# Shaping a nanobody to bind vitellogenin-6

A protein surface rich in glutamate and lysine poses a chemical problem: its charged groups are well solvated, and a binder must compensate for the water it displaces. Here that surface belongs to vitellogenin-6 of Caenorhabditis elegans, and the binder is a nanobody, with three variable loops (CDR1 to CDR3) on a supporting framework. All structures and binding changes described are computed predictions, not observations.

Target sequence: ANCVVKSTKINTFDQVAYRNQFTPCYSVLAKDCGSEKSEPRFVVLMKKINEKKEWKNVKVVYGENEIEMYKTEEGLICRVNGEEIEYQPESEIEKKQYNIIWLNKNTLKFDSDDVTVQFDGVNARIHLSALYRNQQCGLCGHYDNEKETEFYDAENQENTIPKFAKSYLYKDSKCN

Starting nanobody: AVQLQASGGGFVQPGGSLRLSCAASGFTFSEYAMGWFRQAPGKEREFVSAIRSSGGYTYYADSVKGRFTISRDNSKNTVYLQMNSLRAEDTATYYCAASHFWPLREYDTYDYWGQGTQVTVSS

Predicted starting complex, target first:
């Protein structure tokens, strides 16, 4: 299943579309919610990095690794645990648990058995294996084939989209 | 009140080892990720290592990977940093910190901080 995340629109794993605006604070797009709360196998985060452009920063937390992808004037930058990985046309950075693939200078793919994230600096496409059915949470929904309950999980409130989105927002001193 | 009490620092020769401990109180330790940061005089505080709340995942700065090992004992509300093969550049005040949030490599993510313990590596 795929979740498609654009600047102002998210189409969830269950094909529910809604409007969302990103902020300078990270929001959770998709997260392993089937494991213990403190031990998600993956977390996919996104934030806005430019007020006048649709540029985003995506961070993938996967096991002990943090992969950061973001747009600059000179193209898309990828950092693995803080270290920048240079663009190479046919490059593939293979680790035991995941691969990072430059599809071109402006498009990256993080690929693993659990989650795949394709990112071009503005939009993201997230793929989850069927093993995470009913075991994921975030702005991409719950992956439970239930469109009616996509936003009403613990709260059952009529104006749930803004509250739903806020519950996945991480605030800190830099992003207010 | 939240307290993070770091200990185990001291003077050691290059190549030596030290084990730091950080005892926590005033919060539910098993719900927090724990991290170690260090600061040498005149430098900014930098990330050293972190461990998620259950101990299942660990993170290291490249400069310490393979030499330092972070661990935690939730029954004792304590996080540890085993530091082996110490070098002069490891000299710093070491701080432990606790966080609910990600990313764990950034000091602004952490909610609570200890007072630190001094590590000096010199021949």
């Amino acid at each position: 299943a795929n979740c498609v995340v654009k600047s102002t629109k998210i189409n969830t794993f269950d094909q529910v579309a809604y409007r969302n605006q990103f902020t300078p604070c990270y929001s959770v797009l998709a997260k392993d919610c089937g494991s213990e709360k403190s031990e998600p196998r993956f977390v996919v985060l996104m934030k806005k990095i430019n007020e006048k452009k649709e540029w985003k920063n995506v961070k993938v937390v996967y096991g002990e690794n943090e992969i950061e992808m973001y747009k600059t004037e000179e193209g898309l930058i990828c950092r693995v645990n803080g270290e920048e990985i240079e663009y190479q046309p046919e490059s593939e950075i293979e680790k035991k648990q995941y691969n990072i693939i430059w599809l071109n200078k402006n498009t990256l793919k993080f690929d693993s058995d659990d989650v795949t994230v394709q990112f071009d600096g503005v939009n993201a496409r997230i793929h989850l294996s069927a093993l995470y059915r009913n075991q994921q949470c975030g702005l991409c929904g719950h992956y439970d084939n239930e469109k009616e309950t996509e936003f009403y999980d613990a709260e059952n409130q009529e104006n749930t989209i803004p509250k739903f989105a806020k519950s996945y927002l991480y605030k800190d001193s830099k992003c207010n | 009140a939240v307290q993070l009490q770091a200990s185990g620092g001291g003077f050691v020769q290059p190549g030596g080892s030290l084990r730091l401990s950080c005892a926590a109180s005033g919060f539910t330790f098993s719900e927090y990720a724990m991290g170690w940061f260090r600061q040498a005089p005149g430098k900014e505080r930098e990330f050293v290592s972190a461990i998620r709340s259950s101990g299942g995942y660990t993170y290291y700065a490249d400069s310490v990977k393979g030499r330092f090992t972070i661990s935690r004992d939730n029954s004792k509300n304590t996080v540890y940093l085993q530091m082996n093969s110490l070098r002069a550049e490891d000299t710093a005040t070491y701080y432990c910190a606790a966080s609910h949030f990600w990313p764990l490599r950034e000091y602004d993510t952490y909610d609570y901080w200890g007072q630190g313990t001094q590590v000096t590596v010199s021949s």

Numbering runs sequentially along each chain, without an antibody scheme. Each variant is made from the running best and compared with it.

## The CDR2 and CDR3 loops

The first variant makes R52V, S53Q and Y59H in the binder's CDR2. The starting nanobody cannot be placed reliably on the target, so the old residues have no assignable partners. The set appears inconsequential for predicted binding. Placement remains uncertain, and the start stays the running best.

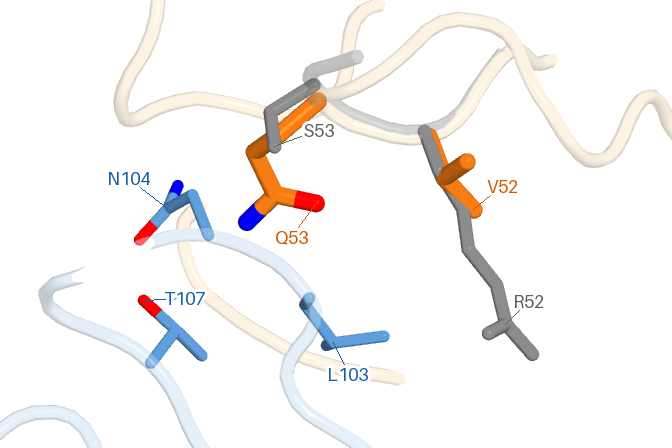
R52V and S53Q near target L103, N104 and T107, with the old binder laid onto the new pose, old side chains gray, new ones orange and target residues blue. These views use one predicted model apiece and draw its polar contacts as dashes; only those that persist from model to model count as bonds in the text.

The next variant combines framework D62K with F101Y and D108S in CDR3, again with no known prior contacts. With these substitutions, the predicted affinity rises sharply. A defined interface emerges: binder K62 rests against target E83, Y101 lies against target Y170 and K171, and S108 makes a backbone hydrogen bond to target K171. Replacing an acid with lysine beside a glutamate plausibly helps, but no substitution is tested alone. All three are carried forward.

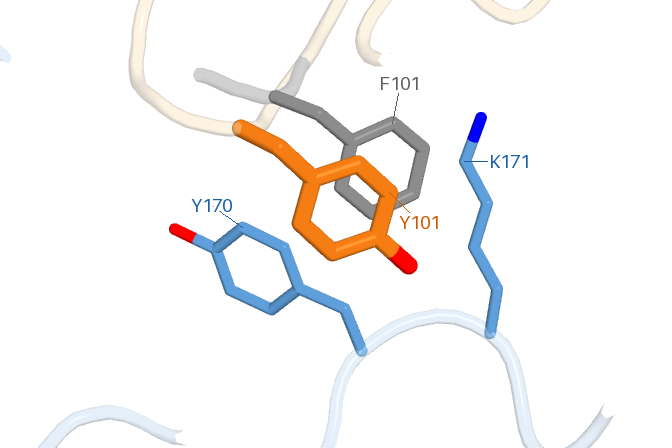
F101Y beside target Y170 and K171.

S30D and E31D in CDR1 come with E106Y in CDR3. The CDR1 residues have no consistent partners, whereas binder E106 packs against and hydrogen-bonds to target Y26 and forms a salt bridge with target K59, despite the target's acidic E68 nearby. Looking at this set, the computed binding verdict is strongly unfavorable. The variant has no reliable placement and is dropped. A likely reason is that neutral tyrosine cannot preserve the salt bridge.

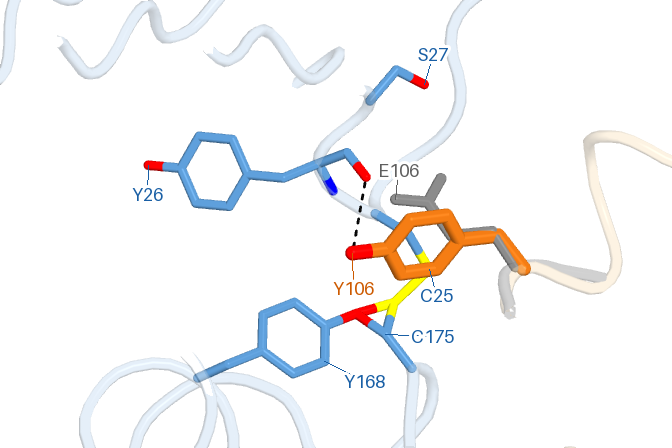
E106Y near target C25, Y26, S27, Y168 and C175, with the old binder laid onto the new pose.

T58K, L104M and S108E alter binder residues that make backbone hydrogen bonds to target E64, E66 and K171, respectively. The combination appears beneficial to predicted binding and becomes the running best. Those bonds all persist, as main-chain bonds can when side chains change. Elsewhere, binder R105 gains a salt bridge with target E66 and Y57 settles against target E39, while R52 loses hydrogen bonds to the target backbone at P40 and G63. The benefit may therefore be indirect.

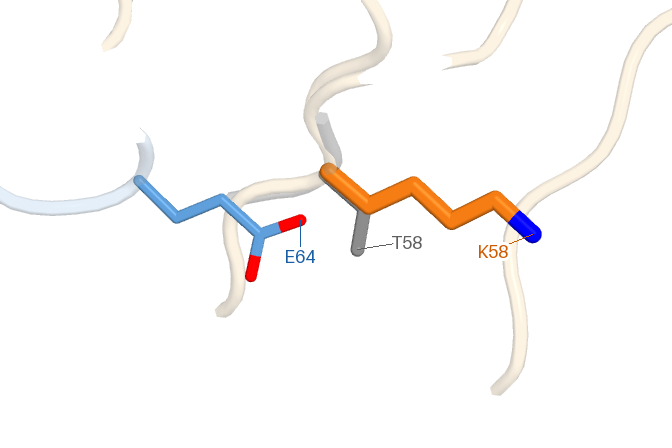
T58K beside target E64.

Another variant makes R52K, R105Q, E106Y and D111E. Binder R52 touches target S38 and E39, while R105, E106 and D111 form salt bridges with target E66, K59 and K171, respectively. With these substitutions, the modelled affinity falls steeply. No dependable pose remains, and the running best stands. Neutralizing both R105 and E106 probably costs more than the two charge-preserving changes, although their effects cannot be separated.

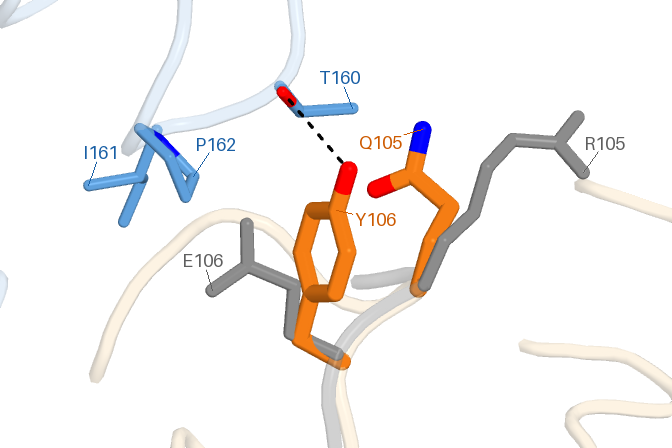
E106Y and R105Q near target T160, I161 and P162, with the old binder laid onto the new pose.

S53L, W102E and R105Y follow. Binder S53 hydrogen-bonds to target S38 and E39, and R105 engages target E66 and N81. Binder W102 nestles against target K31, P40, V43 and V61, with a backbone hydrogen bond to Y170. For this set, the predicted binding verdict is strongly unfavorable. The pose becomes uncertain, and the variant is discarded. Glutamate seems a poor replacement for a large ring on a mostly nonpolar patch, though the other substitutions also remove useful chemistry.

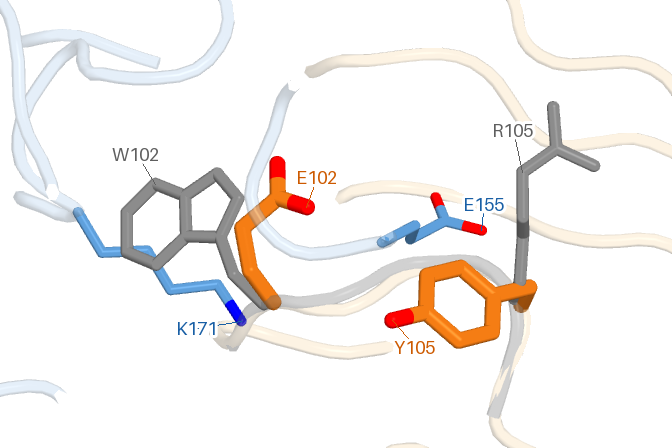
W102E and R105Y near target E155 and K171, with the old binder laid onto the new pose.

## The target loops around E39 and D172

S30D and E31D return, now with Y57W, T109I and D111Q. The CDR1 residues still lack steady partners. Binder Y57 lies against target E39, G63 and E64, while T109 grazes target K171 and D111 forms a salt bridge with it. The set appears slightly beneficial to predicted binding and is carried forward.

Binder W57 keeps the same partners, D31 brushes target K37, and Q111 exchanges the salt bridge for packing against target D172. Binder I109 reaches target Y26 and Y170, whose rings should suit its nonpolar side chain. Tolerance of the CDR1 pair here also points to E106Y as the trouble in their earlier combination.

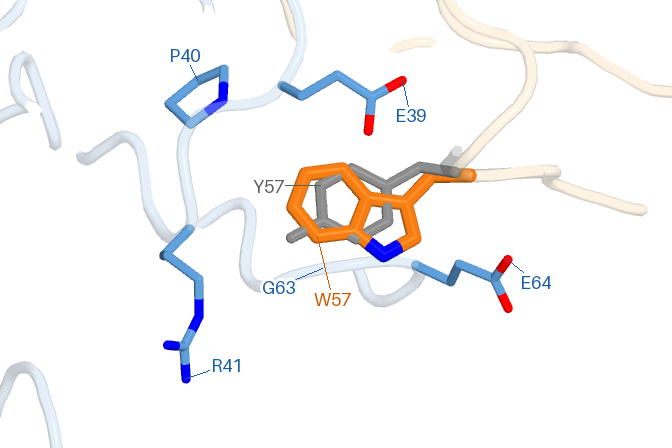
Y57W among target E39, P40, R41, G63 and E64.

The next variant makes W57Y, Y107E and E108Y. Binder W57 covers target E39, G63 and E64, Y107 has no lasting partner, and E108 packs against target K174 with a hydrogen bond between their backbones. With these substitutions, the expected affinity stays about where it was, and the running best is retained. Binder Y57 and Y108 preserve the packing, although the K174 bond disappears, and E107 stays unengaged. These positions seem fairly permissive.

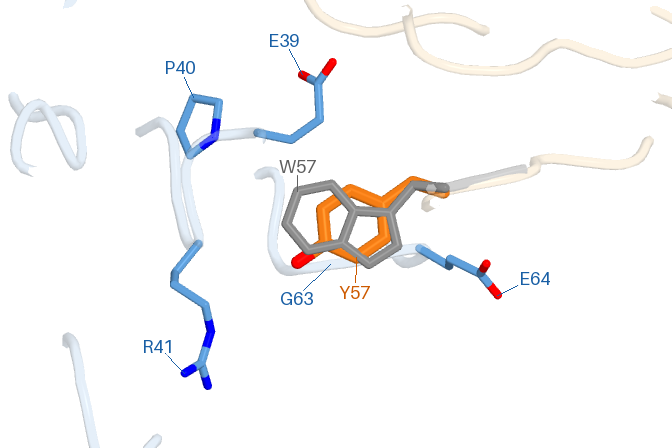
W57Y among target E39, P40, R41, G63 and E64.

W57Y is then combined with G56S and H100Y. Beside the W57 contacts, binder G56 makes a backbone hydrogen bond to target E39, while in CDR3, H100 skims target D172. Looking at this trio, the computed binding verdict is neutral, and it is not kept. Binder S56 only brushes target E39 and E64, Y57 keeps its position's packing, and Y100 has no steady contact. Binder R52 gains a salt bridge with target E39 as CDR2 loses hydrogen bonds to target S38, so gains and losses may balance.

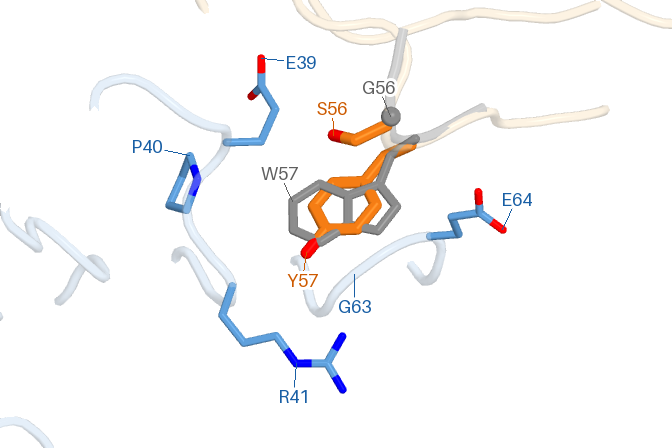
W57Y and G56S among target E39, P40, R41, G63 and E64.

Y101F and I109N both alter CDR3. Binder Y101 lies against target Y170 and D172 and hydrogen-bonds to the backbone of K171 and D172, while I109 contacts target Y26 and Y170. The pair appears highly detrimental to predicted binding and is rejected. Binder F101 still packs but, lacking a hydroxyl, loses those hydrogen bonds. Binder N109 trades contact with the rings for a hydrogen bond to target S173. Either loss, or both, could explain the decline.

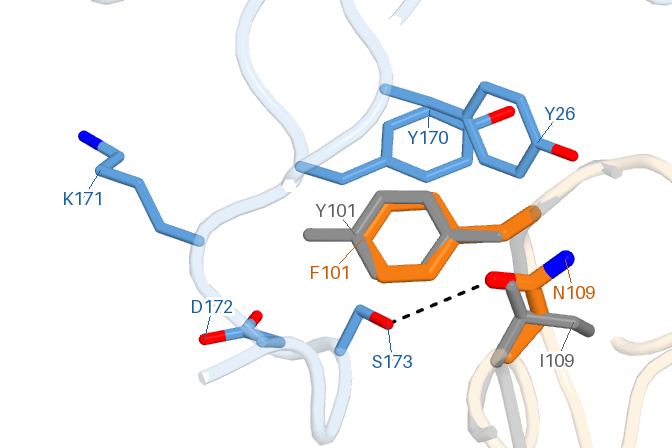
Y101F and I109N near target Y26, Y170, K171, D172 and S173.

G56S and W57Y now come without H100Y, again altering the glycine bonded to target E39 and the ring against target E39, G63 and E64. With this pair, the predicted affinity rises slightly, giving a new running best. As before, binder S56 makes only glancing contact, Y57 keeps the packing, and CDR2 releases target S38 while R52 pairs with target E39. That salt bridge may help, but it also arose in both neutral variants containing W57Y, so any benefit is probably small.

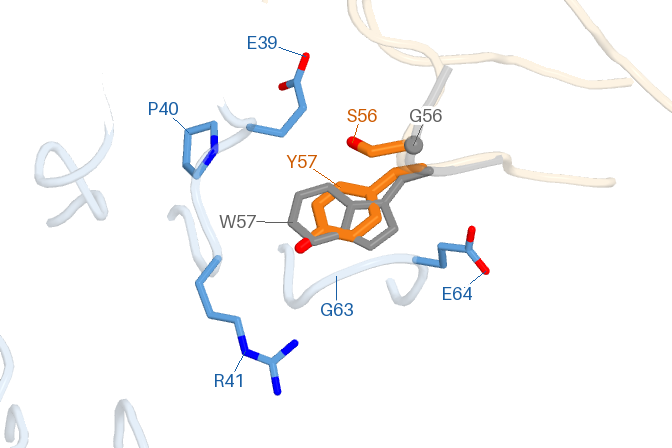
W57Y and G56S beside target E39, P40, R41, G63 and E64.

## The rim of the interface

S56K, K58T and Y107W come next. Binder S56 grazes target E39 and E64, K58 makes a backbone hydrogen bond to target E64, and Y107 just reaches target K174. For these substitutions, the modelled binding verdict is neutral, and the running best stands. Binder K56 remains peripheral, T58 keeps the backbone bond and adds a hydrogen bond to target E64, and W107 leans on target K174. Loss of binder R52's salt bridge may offset these additions.

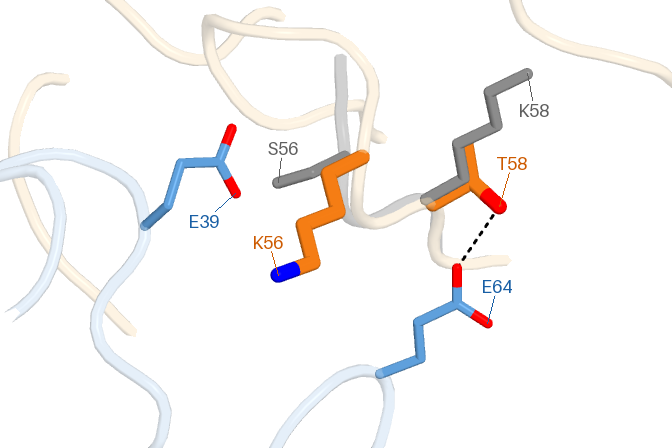
K58T and S56K beside target E39 and E64.

Y107W is next paired with Y110F; both binder tyrosines touch target K174 only lightly. The pair appears highly detrimental to predicted binding and is set aside. Neither new ring holds a steady contact, and CDR2 rearranges around target E39, but these changes do not explain so large a loss. Because position 107 has tolerated glutamate and tryptophan in other combinations, suspicion falls on Y110F, which is untested alone.

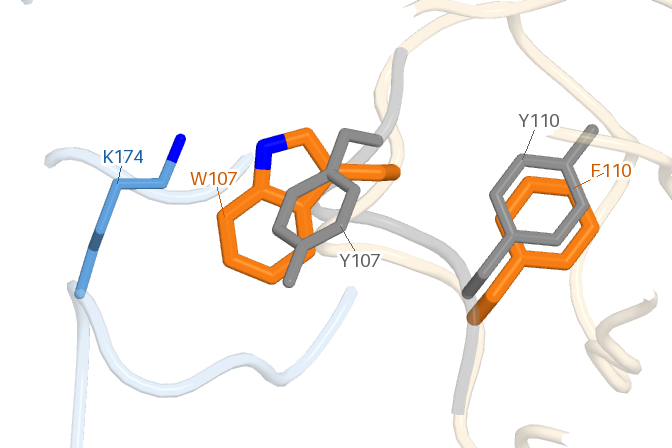
Y107W and Y110F near target K174.

Framework K65Q accompanies H100K. Binder K65 has no regular partner, and H100 skims target D172. With these substitutions, the computed affinity stays about where it was, and neither is kept. Neither new residue engages the target consistently, suggesting that these positions contribute little.

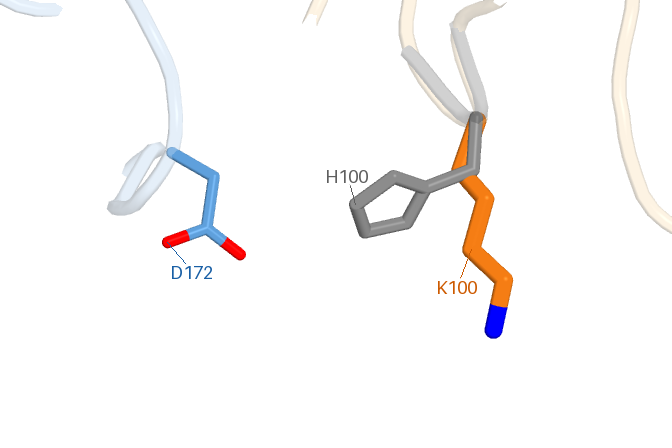
H100K near target D172.

## The interface as a whole

The overall best is the variant that added G56S and W57Y alone. It has a confidently modelled interface and is predicted to bind far better than the start, from which it differs by S30D, E31D, G56S, T58K, D62K, F101Y, L104M, D108E, T109I and D111Q.

Its sequence: AVQLQASGGGFVQPGGSLRLSCAASGFTFDDYAMGWFRQAPGKEREFVSAIRSSGSYKYYAKSVKGRFTISRDNSKNTVYLQMNSLRAEDTATYYCAASHYWPMREYEIYQYWGQGTQVTVSS

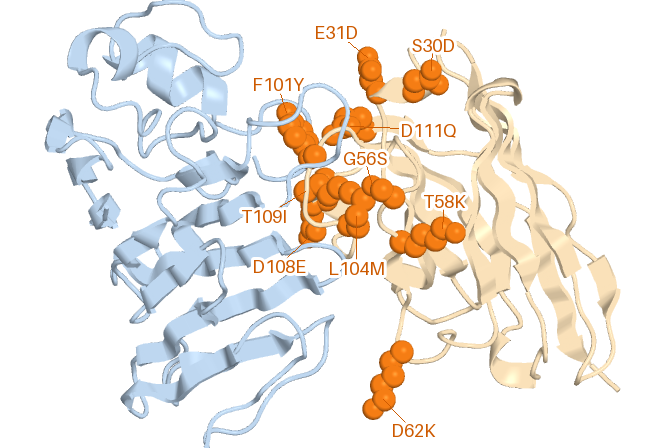
The whole complex, with the target pale blue, the binder pale orange and side chains that differ from the start as orange spheres.

The predictions favor an interface carried by CDR3, although grouped substitutions leave individual roles inferred. Binder position 102 suits a large aromatic against the patch around target V43 and V61. Position 101 suits a tyrosine able to bond to the target backbone, and 109 a nonpolar side chain beside target Y170. A positive charge at binder 105 and a negative one at 106 complement target E66 and K59. In CDR2, the predictions favor an aromatic at 57 against target E39, G63 and E64, while 58 bonds through its backbone and accepts lysine or threonine.

Binder positions 56, 100 and 108 appear to allow variety. The changes to avoid, on these predictions, are neutralizing 105 or 106, placing an acid at 102 or asparagine at 109, and removing the tyrosine hydroxyl at 101 or 110.